# Nanobody design against a Helicobacter beta-lactamase

The target was a Helicobacter protein annotated as a beta-lactamase, or possibly one domain of it. Its site was a mostly helical surface with a mixture of aromatic, aliphatic, polar and charged side chains.

Target sequence: MKKVLLVFCVIVSINVANGKCPYFCHTYMSPTCEDAINECKKEDTVESLERAISFCKKLYHSCNHDDMSKLKKRKSELAAQQEQDRYAKCRNGNADACFDIGYEEFEKCNAFENCENPSEALTYFSKSCNLKHKVGCFNTAMILEQNLFFKNPTKAQEYYRKSCNMGYEPACFKVK

Starting nanobody (VHH): EVQLVESGGGLVQAGGSLRLSCVASGITRKIGDVAWYRQPPGNERDWVATIFFSFITYADSVKGRFTVSRDNAKNTLYLQMNSLEPEDTATYYCWDGRNKIWGQGTLVTVSS

Folding the sequences together gives this model.
């Protein structure tokens, strides 16, 4: 009884310390790892499912292959839905959505080696810049300045000036 | 909750070297454009360098002496500072432009 209660208190404390599920994963009344994972599944976000997967892998060896597979599948479905929503928001003029797409495209291009042709990333960063995203302007300028395929120093200076004029200090140091 | 933590500051003699680290913790979203800034005592915060994937740019005052590098697996940014001068004395900060967060800073003192 005392050893079982001590193990439970340690597991609950670990969940509180490492749990990123808002109020459900932080509950002191969560008696098992399965309960903590189920609370994260109810929140049903990419972030909460990442925490549930982490609990399965790292803190609780009680997750079987089917449970892990279901968590990963649901995470992938939500991530795909978020991607679709982000593209729709960008088409509707959301500067942050366009910027996030630019980052994701550049991450894809750099996944295996240095990205030689970042055309998709450049497209979405420049679109975010046209929507007044100051970091998007700066990233557009950096690609135009340094990427061998798209190198255009004159146009890079235009984007640095735009970014600086929007209050992005690093860009101001680049304006000649 | 996302946090940036700088370390590696300290006292060094002119001509010496230091390596600063910036570690991101609690991040569910990877860091993006990461920059080093510095604030000399009694002065405004100045930009030092930015790294955006493989694209690196430096302020003219540090070019050739400072080198930025990144370990994506550790979510860590490094600033290698060589040939340090008394004018490099400052609190050094890292900043992540993707998450729009600042670190707490690490003090570098370069003595004559």
């Amino acid at each position: 009884m005392k050893k079982v209660l001590l193990v439970f208190c340690v597991i609950v404390s670990i969940n509180v310390a490492n749990g990123k599920c808002p109020y459900f994963c932080h509950t002191y009344m969560s008696p098992t790892c399965e309960d903590a994972i189920n609370e994260c599944k109810k929140e049903d976000t990419v972030e909460s499912l990442e925490r549930a997967i982490s609990f399965c892998k790292k803190l609780y060896h009680s997750c079987n292959h089917d449970d892990m597979s279901k968590l990963k599948k649901r995470k992938s479905e939500l991530a795909a839905q978020q991607e679709q929503d982000r593209y729709a928001k960008c088409r509707n003029g959301n500067a942050d959505a366009c910027f996030d797409i630019g980052y994701e495209e550049f991450e894809k291009c750099n996944a295996f080696e240095n990205c030689e042709n970042p055309s998709e990333a450049l497209t979405y960063f420049s679109k975010s810049c046209n929507l007044k995203h100051k970091v998007g302007c700066f990233n557009t300028a950096m690609i135009l300045e340094q990427n061998l395929f798209f190198k255009n120093p004159t146009k890079a200076q235009e984007y640095y000036r735009k970014s600086c004029n929007m209050g992005y200090e690093p860009a101001c140091f680049k304006v000649k | 909750e996302v946090q940036l933590v700088e370390s590696g500051g300290g006292l060094v003699q002119a001509g010496g070297s230091l390596r600063l680290s910036c570690v991101a913790s609690g991040i569910t979203r990877k860091i993006g454009d990461v920059a080093w800034y510095r604030q000399p005592p009694g002065n405004e915060r100045d930009w030092v360098a930015t790294i955006f994937f493989s694209f690196i740019t430096y302020a003219d005052s540090v070019k050739g002496r400072f080198t930025v590098s990144r370990d994506n697996a550790k979510n860590t940014l490094y600033l290698q500072m060589n040939s340090l001068e008394p004018e490099d004395t400052a609190t050094y900060y890292c900043w992540d432009g993707r998450n729009k967060i600042w670190g707490q800073g690490t003090l570098v003192t370069v003595s004559s």

All structures and outcomes were computed, not measured. Residues are numbered sequentially along each chain, not by an antibody scheme. Each design added script-chosen mutations to the baseline, meaning the best design up to that point.

## CDR2 and the neighbouring loops

The first design carried p.Ile56Arg in CDR2 and was about level with the baseline by the score. Ile56 had only grazed target Met142, and arginine found no lasting partner. A position so little involved could apparently accept a charge in place of a hydrocarbon. The starting nanobody remained the baseline.

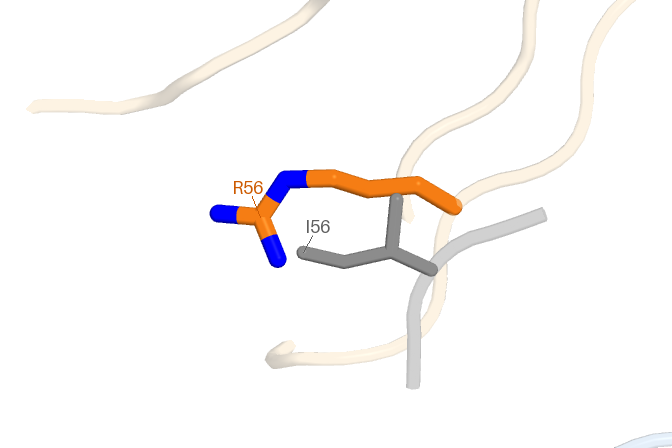
Close-up of p.Ile56Arg, with the old side chain gray and the new one orange; target residues, blue in other close-ups, are too distant to be drawn. The close-ups each come from a single predicted structure, whose polar contacts are dashed; the text follows the consensus of the predictions, so the two can differ.

Pairing p.Asp33Gly in CDR1 with p.Thr50Tyr in CDR2 gave an inferior design. Asp33 had rested against target Val135, hydrogen-bonded to Asn139 and made a backbone hydrogen bond with Tyr103, whereas glycine held no stable contact. Thr50 had only brushed the target, while tyrosine lay against its Phe138 and Met142 and bonded to Asn139. These gains may not have repaid the loss of aspartate, though the two effects were not separated.

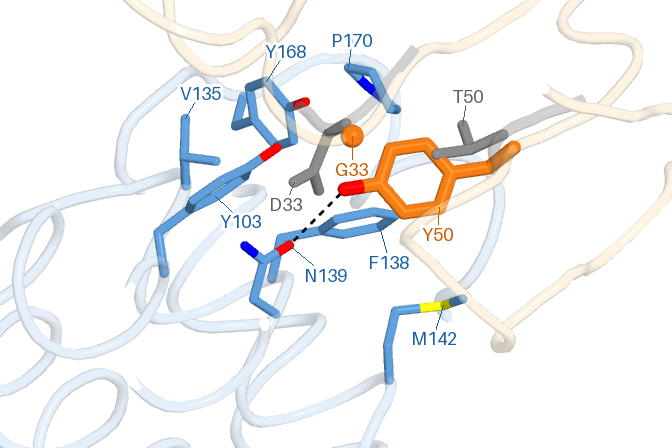
Mutations p.Asp33Gly and p.Thr50Tyr with target Tyr103, Val135, Phe138, Asn139 and Met142.

A design with p.Phe52Leu and p.Phe53Gly, both in CDR2, was inferior by the score. Phe52 had contacted target Tyr103, Phe106, Phe125, Asn139 and Ile143; leucine reached Phe106, Asn139 and Met142. Phe53 had covered target Tyr103, Phe106, Glu107 and Asn110, but glycine scarcely met Phe106. Binder Trp95 also left target Tyr168. Removing both rings probably left this aromatic patch poorly covered.

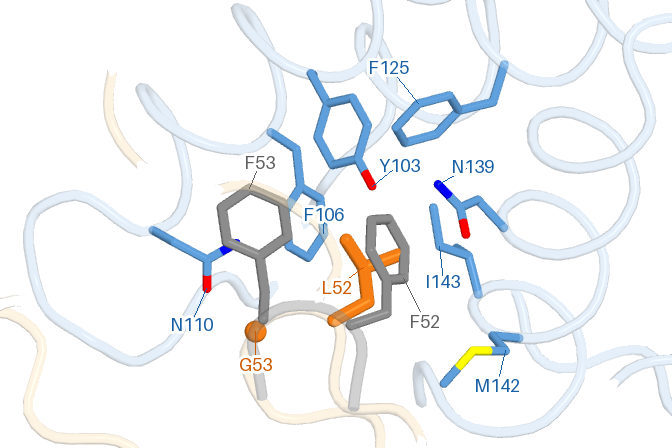
Mutations p.Phe52Leu and p.Phe53Gly beside target Tyr103, Phe106, Phe125 and Met142.

In CDR3, p.Lys100Tyr proved inferior to the baseline. Lysine had been in marginal contact with target Asp96, while tyrosine hydrogen-bonded to His133 and leaned on Val135. Elsewhere, however, binder Asp33 lost its bond to target Asn139, and binder Phe52 came off target Tyr103. The local gain seemed to cost more valuable contacts.

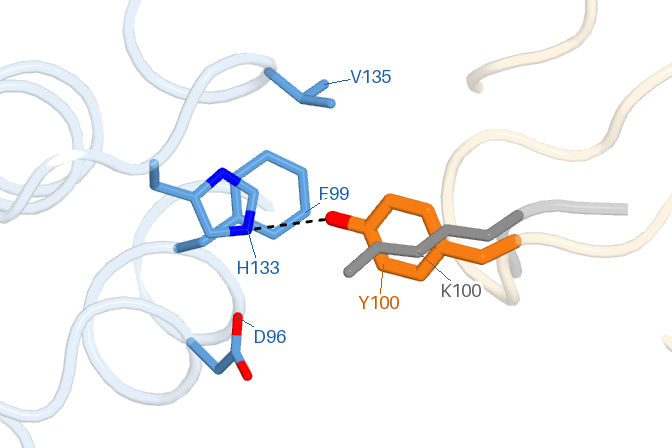
Mutation p.Lys100Tyr among target Asp96, Phe99, His133 and Val135.

Together, p.Thr57Tyr in CDR2 and p.Arg98His in CDR3 were inferior by the score. Thr57 had sat against target Met142, and Arg98 had lain on target Tyr103 while forming a salt bridge with Glu107. The new complex could not be modelled reliably, so its contacts offered no explanation. Histidine, shorter and mostly neutral, would be expected to replace that bridge poorly, but either mutation could have been responsible.

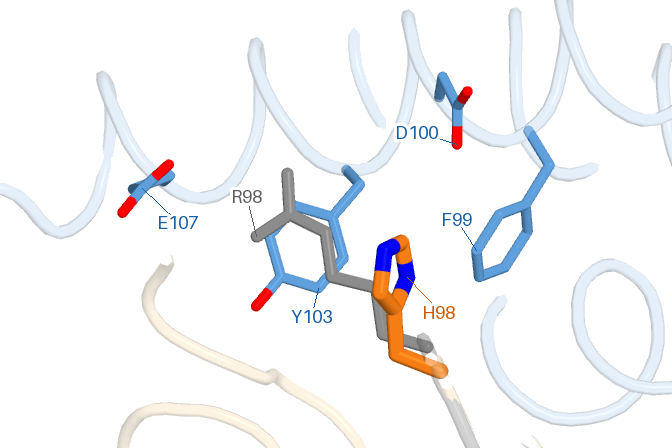
The p.Arg98His position with target Phe99, Asp100, Tyr103 and Glu107.

## Around target Tyr103, Phe138 and Asn139

The single CDR1 mutation p.Asp33Ile gave an inferior design. Isoleucine leaned on target Tyr103 but reproduced neither of aspartate's hydrogen bonds nor its Val135 contact. Binder Phe52 also lost contact with target Tyr103. A branched hydrocarbon cannot bond to the amide of target Asn139, which plausibly contributed.

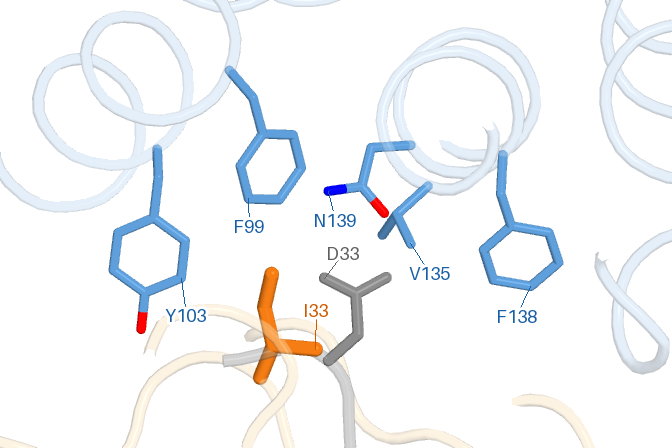
Mutation p.Asp33Ile near target Tyr103, Val135 and Asn139.

With p.Thr50Leu in CDR2, the design was superior by the score. Threonine had hardly reached target Phe138 and Pro170, whereas leucine settled against both and against Tyr168. Binder Asp60 also gained contact with target Phe173. A longer, nonpolar side chain probably filled the space among these rings better. This design became the baseline.

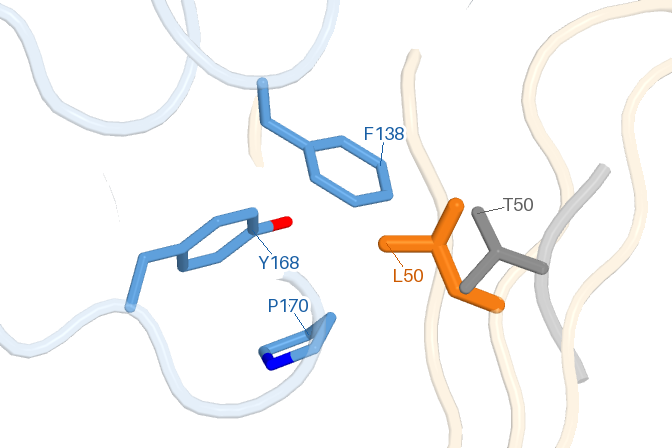
Mutation p.Thr50Leu with target Phe138, Tyr168 and Pro170.

Against that baseline, p.Asp33Ser in CDR1 was far inferior. Serine kept the backbone hydrogen bond with target Tyr103 but lost Val135 and Asn139. Binder Leu50 also left target Pro170, although binder Tyr37 gained contact there, and binder Phe52 parted from target Tyr103 and Phe125. Polarity alone appeared insufficient at position 33, where aspartate may have helped to seat CDR2.

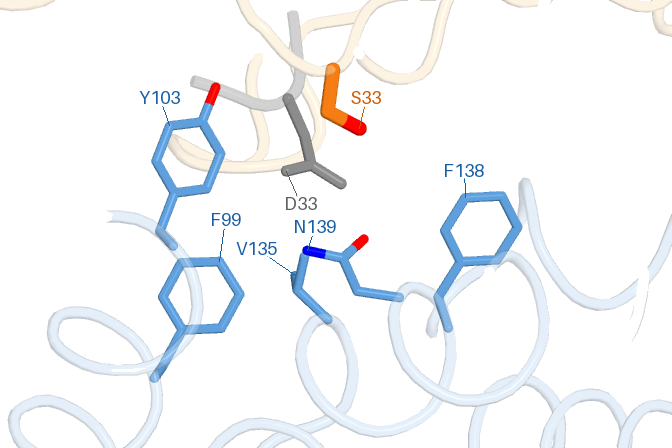
Mutation p.Asp33Ser beside target Tyr103, Val135 and Asn139.

The design bearing p.Arg98Ile in CDR3 was inferior by the score. Isoleucine preserved the contact with target Tyr103 but could not form arginine's salt bridge to Glu107. Target Tyr103 lost its backbone bond with binder Asp33 and its contact with binder Phe52, and a backbone bond between binder Trp47 and target Glu169 disappeared. Arginine probably suited this spot by offering both a nonpolar stem and a positive tip.

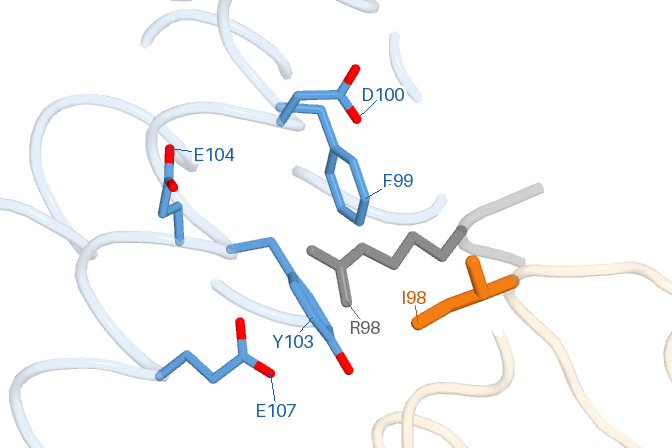
Mutation p.Arg98Ile among target Asp100, Tyr103, Glu104 and Glu107.

Combining p.Ile31Leu in CDR1 with p.Thr57Trp in CDR2 produced a superior design. Ile31 had just skimmed target Tyr103, while Leu31 made a backbone hydrogen bond with it, as binder Asp33 gave up its own. In this baseline Thr57 had only grazed target Phe138 and Lys174; tryptophan's broad ring lay against Phe138 and Met142, likely burying more nonpolar surface.

The salt bridges also rearranged. Binder Lys30 paired with target Glu107, and binder Arg98 moved from there to target Asp100 and Glu104. Binder Phe53 lost contact with target Asn110. Neither mutation could be credited alone, and both joined Leu50 in the baseline.

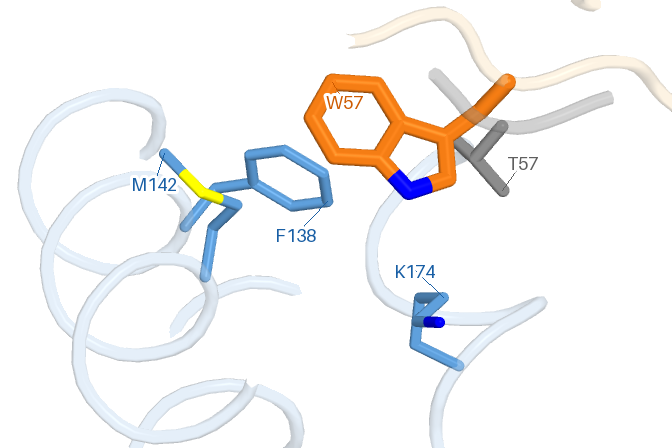
Mutation p.Thr57Trp with target Phe138, Met142 and Lys174.

Lengthening a CDR1 acid through p.Asp33Glu made the design inferior by the score. Glutamate kept both the contact with target Val135 and the hydrogen bond to Asn139, so its own partners did not explain the result. Binder Phe53 regained target Asn110, but binder Phe52 lost target Phe125, and binder Arg98 lost its bridge to target Asp100. The extra methylene may have nudged the neighbouring loops.

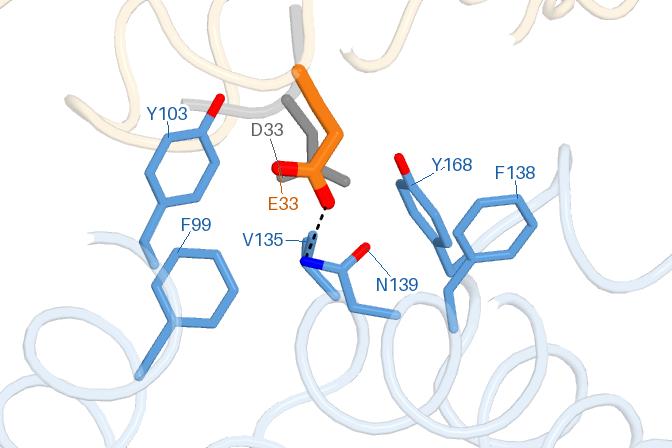
Mutation p.Asp33Glu near target Tyr103, Val135, Asn139 and Tyr168.

When p.Asp33Glu came with p.Trp57Ala in CDR2, the design was far inferior to the baseline. Glu33 traded target Val135 and Asn139 for a backbone bond with Tyr103 and a hydrogen bond to Tyr168. Alanine kept none of tryptophan's hold on target Phe138 and Met142. Binder Trp95 left target Val135, and binder Arg98 exchanged target Phe99 and Asp100 for Glu107. Since p.Asp33Glu alone had cost less, the comparison suggested that Trp57 mattered.

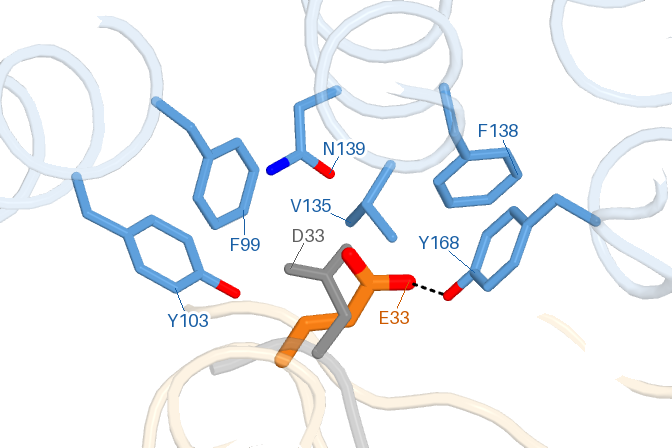
Mutation p.Asp33Glu in the paired design, with target Tyr103, Val135, Asn139 and Tyr168.

## The CDR1 edge and the aromatic contacts

By the score, p.Arg29Ser in CDR1 with p.Trp57Ser in CDR2 was far inferior. Arg29 had formed a salt bridge with target Asp100, and Ser29 had no regular partner. Ser57 only brushed target Lys174, giving up Phe138 and Met142. Binder Lys30, Leu31 and Asp33 also lost their links to target Glu107, Tyr103 and Val135, respectively. Lost charge pairing and lost nonpolar cover may both have contributed.

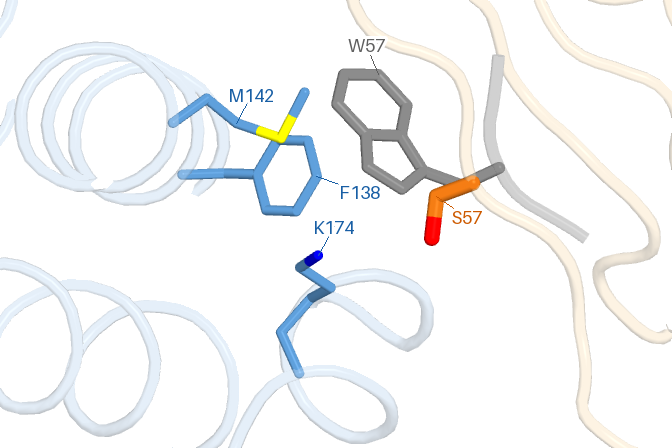
Mutation p.Trp57Ser beside target Phe138, Met142 and Lys174.

Two CDR1 mutations, p.Thr28Tyr and p.Gly32Leu, yielded a greatly inferior design. Thr28 had rested on target Glu47, whereas tyrosine made no lasting contact. Gly32 had lightly touched target Tyr103, and leucine lay against Glu107. The salt bridges of binder Arg29 and Lys30 vanished, as did the backbone bond of Leu31, although binder Asp33 and Phe53 gained contacts. Added bulk, or the loss of glycine's flexibility, may have reshaped the loop.

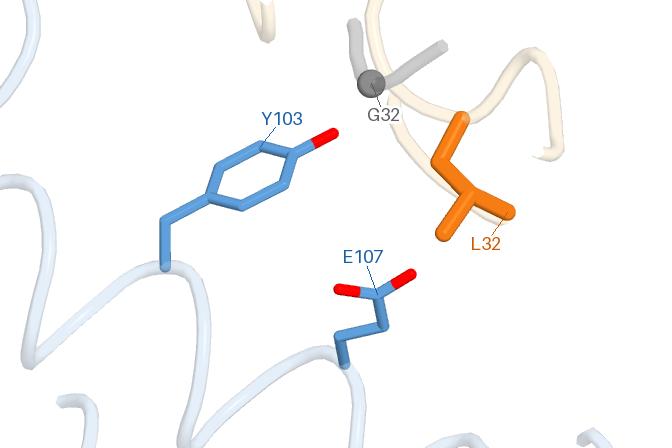
Mutation p.Gly32Leu with target Tyr103 and Glu107, the old binder overlaid on the new pose.

The pairing of p.Thr28Lys in CDR1 and p.Trp95Ser in CDR3 was far inferior by the score. In the baseline, Thr28 had met target Glu47, and Trp95 had lain against target Val135 and Tyr168. No trustworthy arrangement emerged for the new complex, so the cause stayed open. Loss of the large ring was a plausible factor, but it was not isolated.

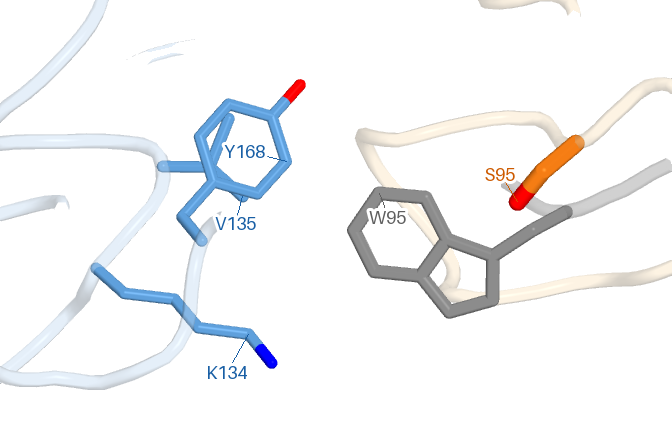
The p.Trp95Ser position with target Lys134, Val135 and Tyr168.

## The interface as a whole

The best design carried p.Ile31Leu, p.Thr50Leu and p.Thr57Trp. It was far superior to the start by the score, and its interface was predicted with moderate confidence.

Final sequence: EVQLVESGGGLVQAGGSLRLSCVASGITRKLGDVAWYRQPPGNERDWVALIFFSFIWYADSVKGRFTVSRDNAKNTLYLQMNSLEPEDTATYYCWDGRNKIWGQGTLVTVSS

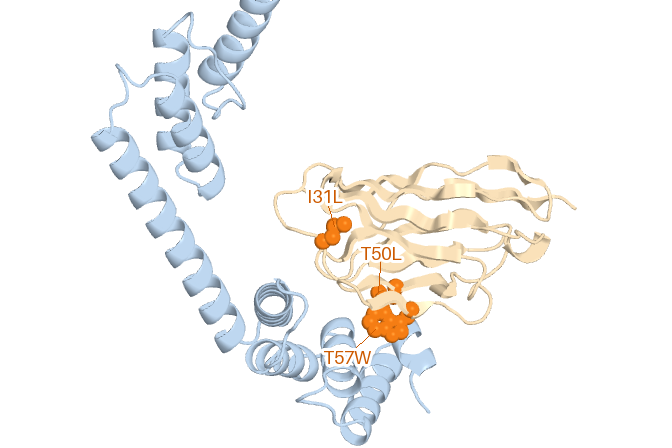
The whole final complex, with the target pale blue, the binder pale orange and side chains that differ from the start as orange spheres.

The predictions favored broad nonpolar cover from CDR2: aromatic Phe52 and Phe53 over target Tyr103 and Phe106, Leu50 between target Phe138 and Pro170, and Trp57 on target Phe138 and Met142. Binder Trp95 extended this cover, as did binder Trp47 and Phe55, which were never varied. They also favored aspartate at binder position 33, bonded to target Asn139, and a CDR1 shape that let Leu31 make a backbone bond with target Tyr103. Positive side chains at binder Arg29, Lys30, Arg98 and Lys100 matched the target's acidic stretch of Asp96, Asp100, Glu104 and Glu107.

The predictions disfavored replacing binder Asp33, even with glutamate, and exchanging Arg98 or Lys100 for the neutral residues tried. On the less direct evidence of paired mutations, they also disfavored shrinking the binder's interface aromatics or adding bulk at its positions 28 and 32.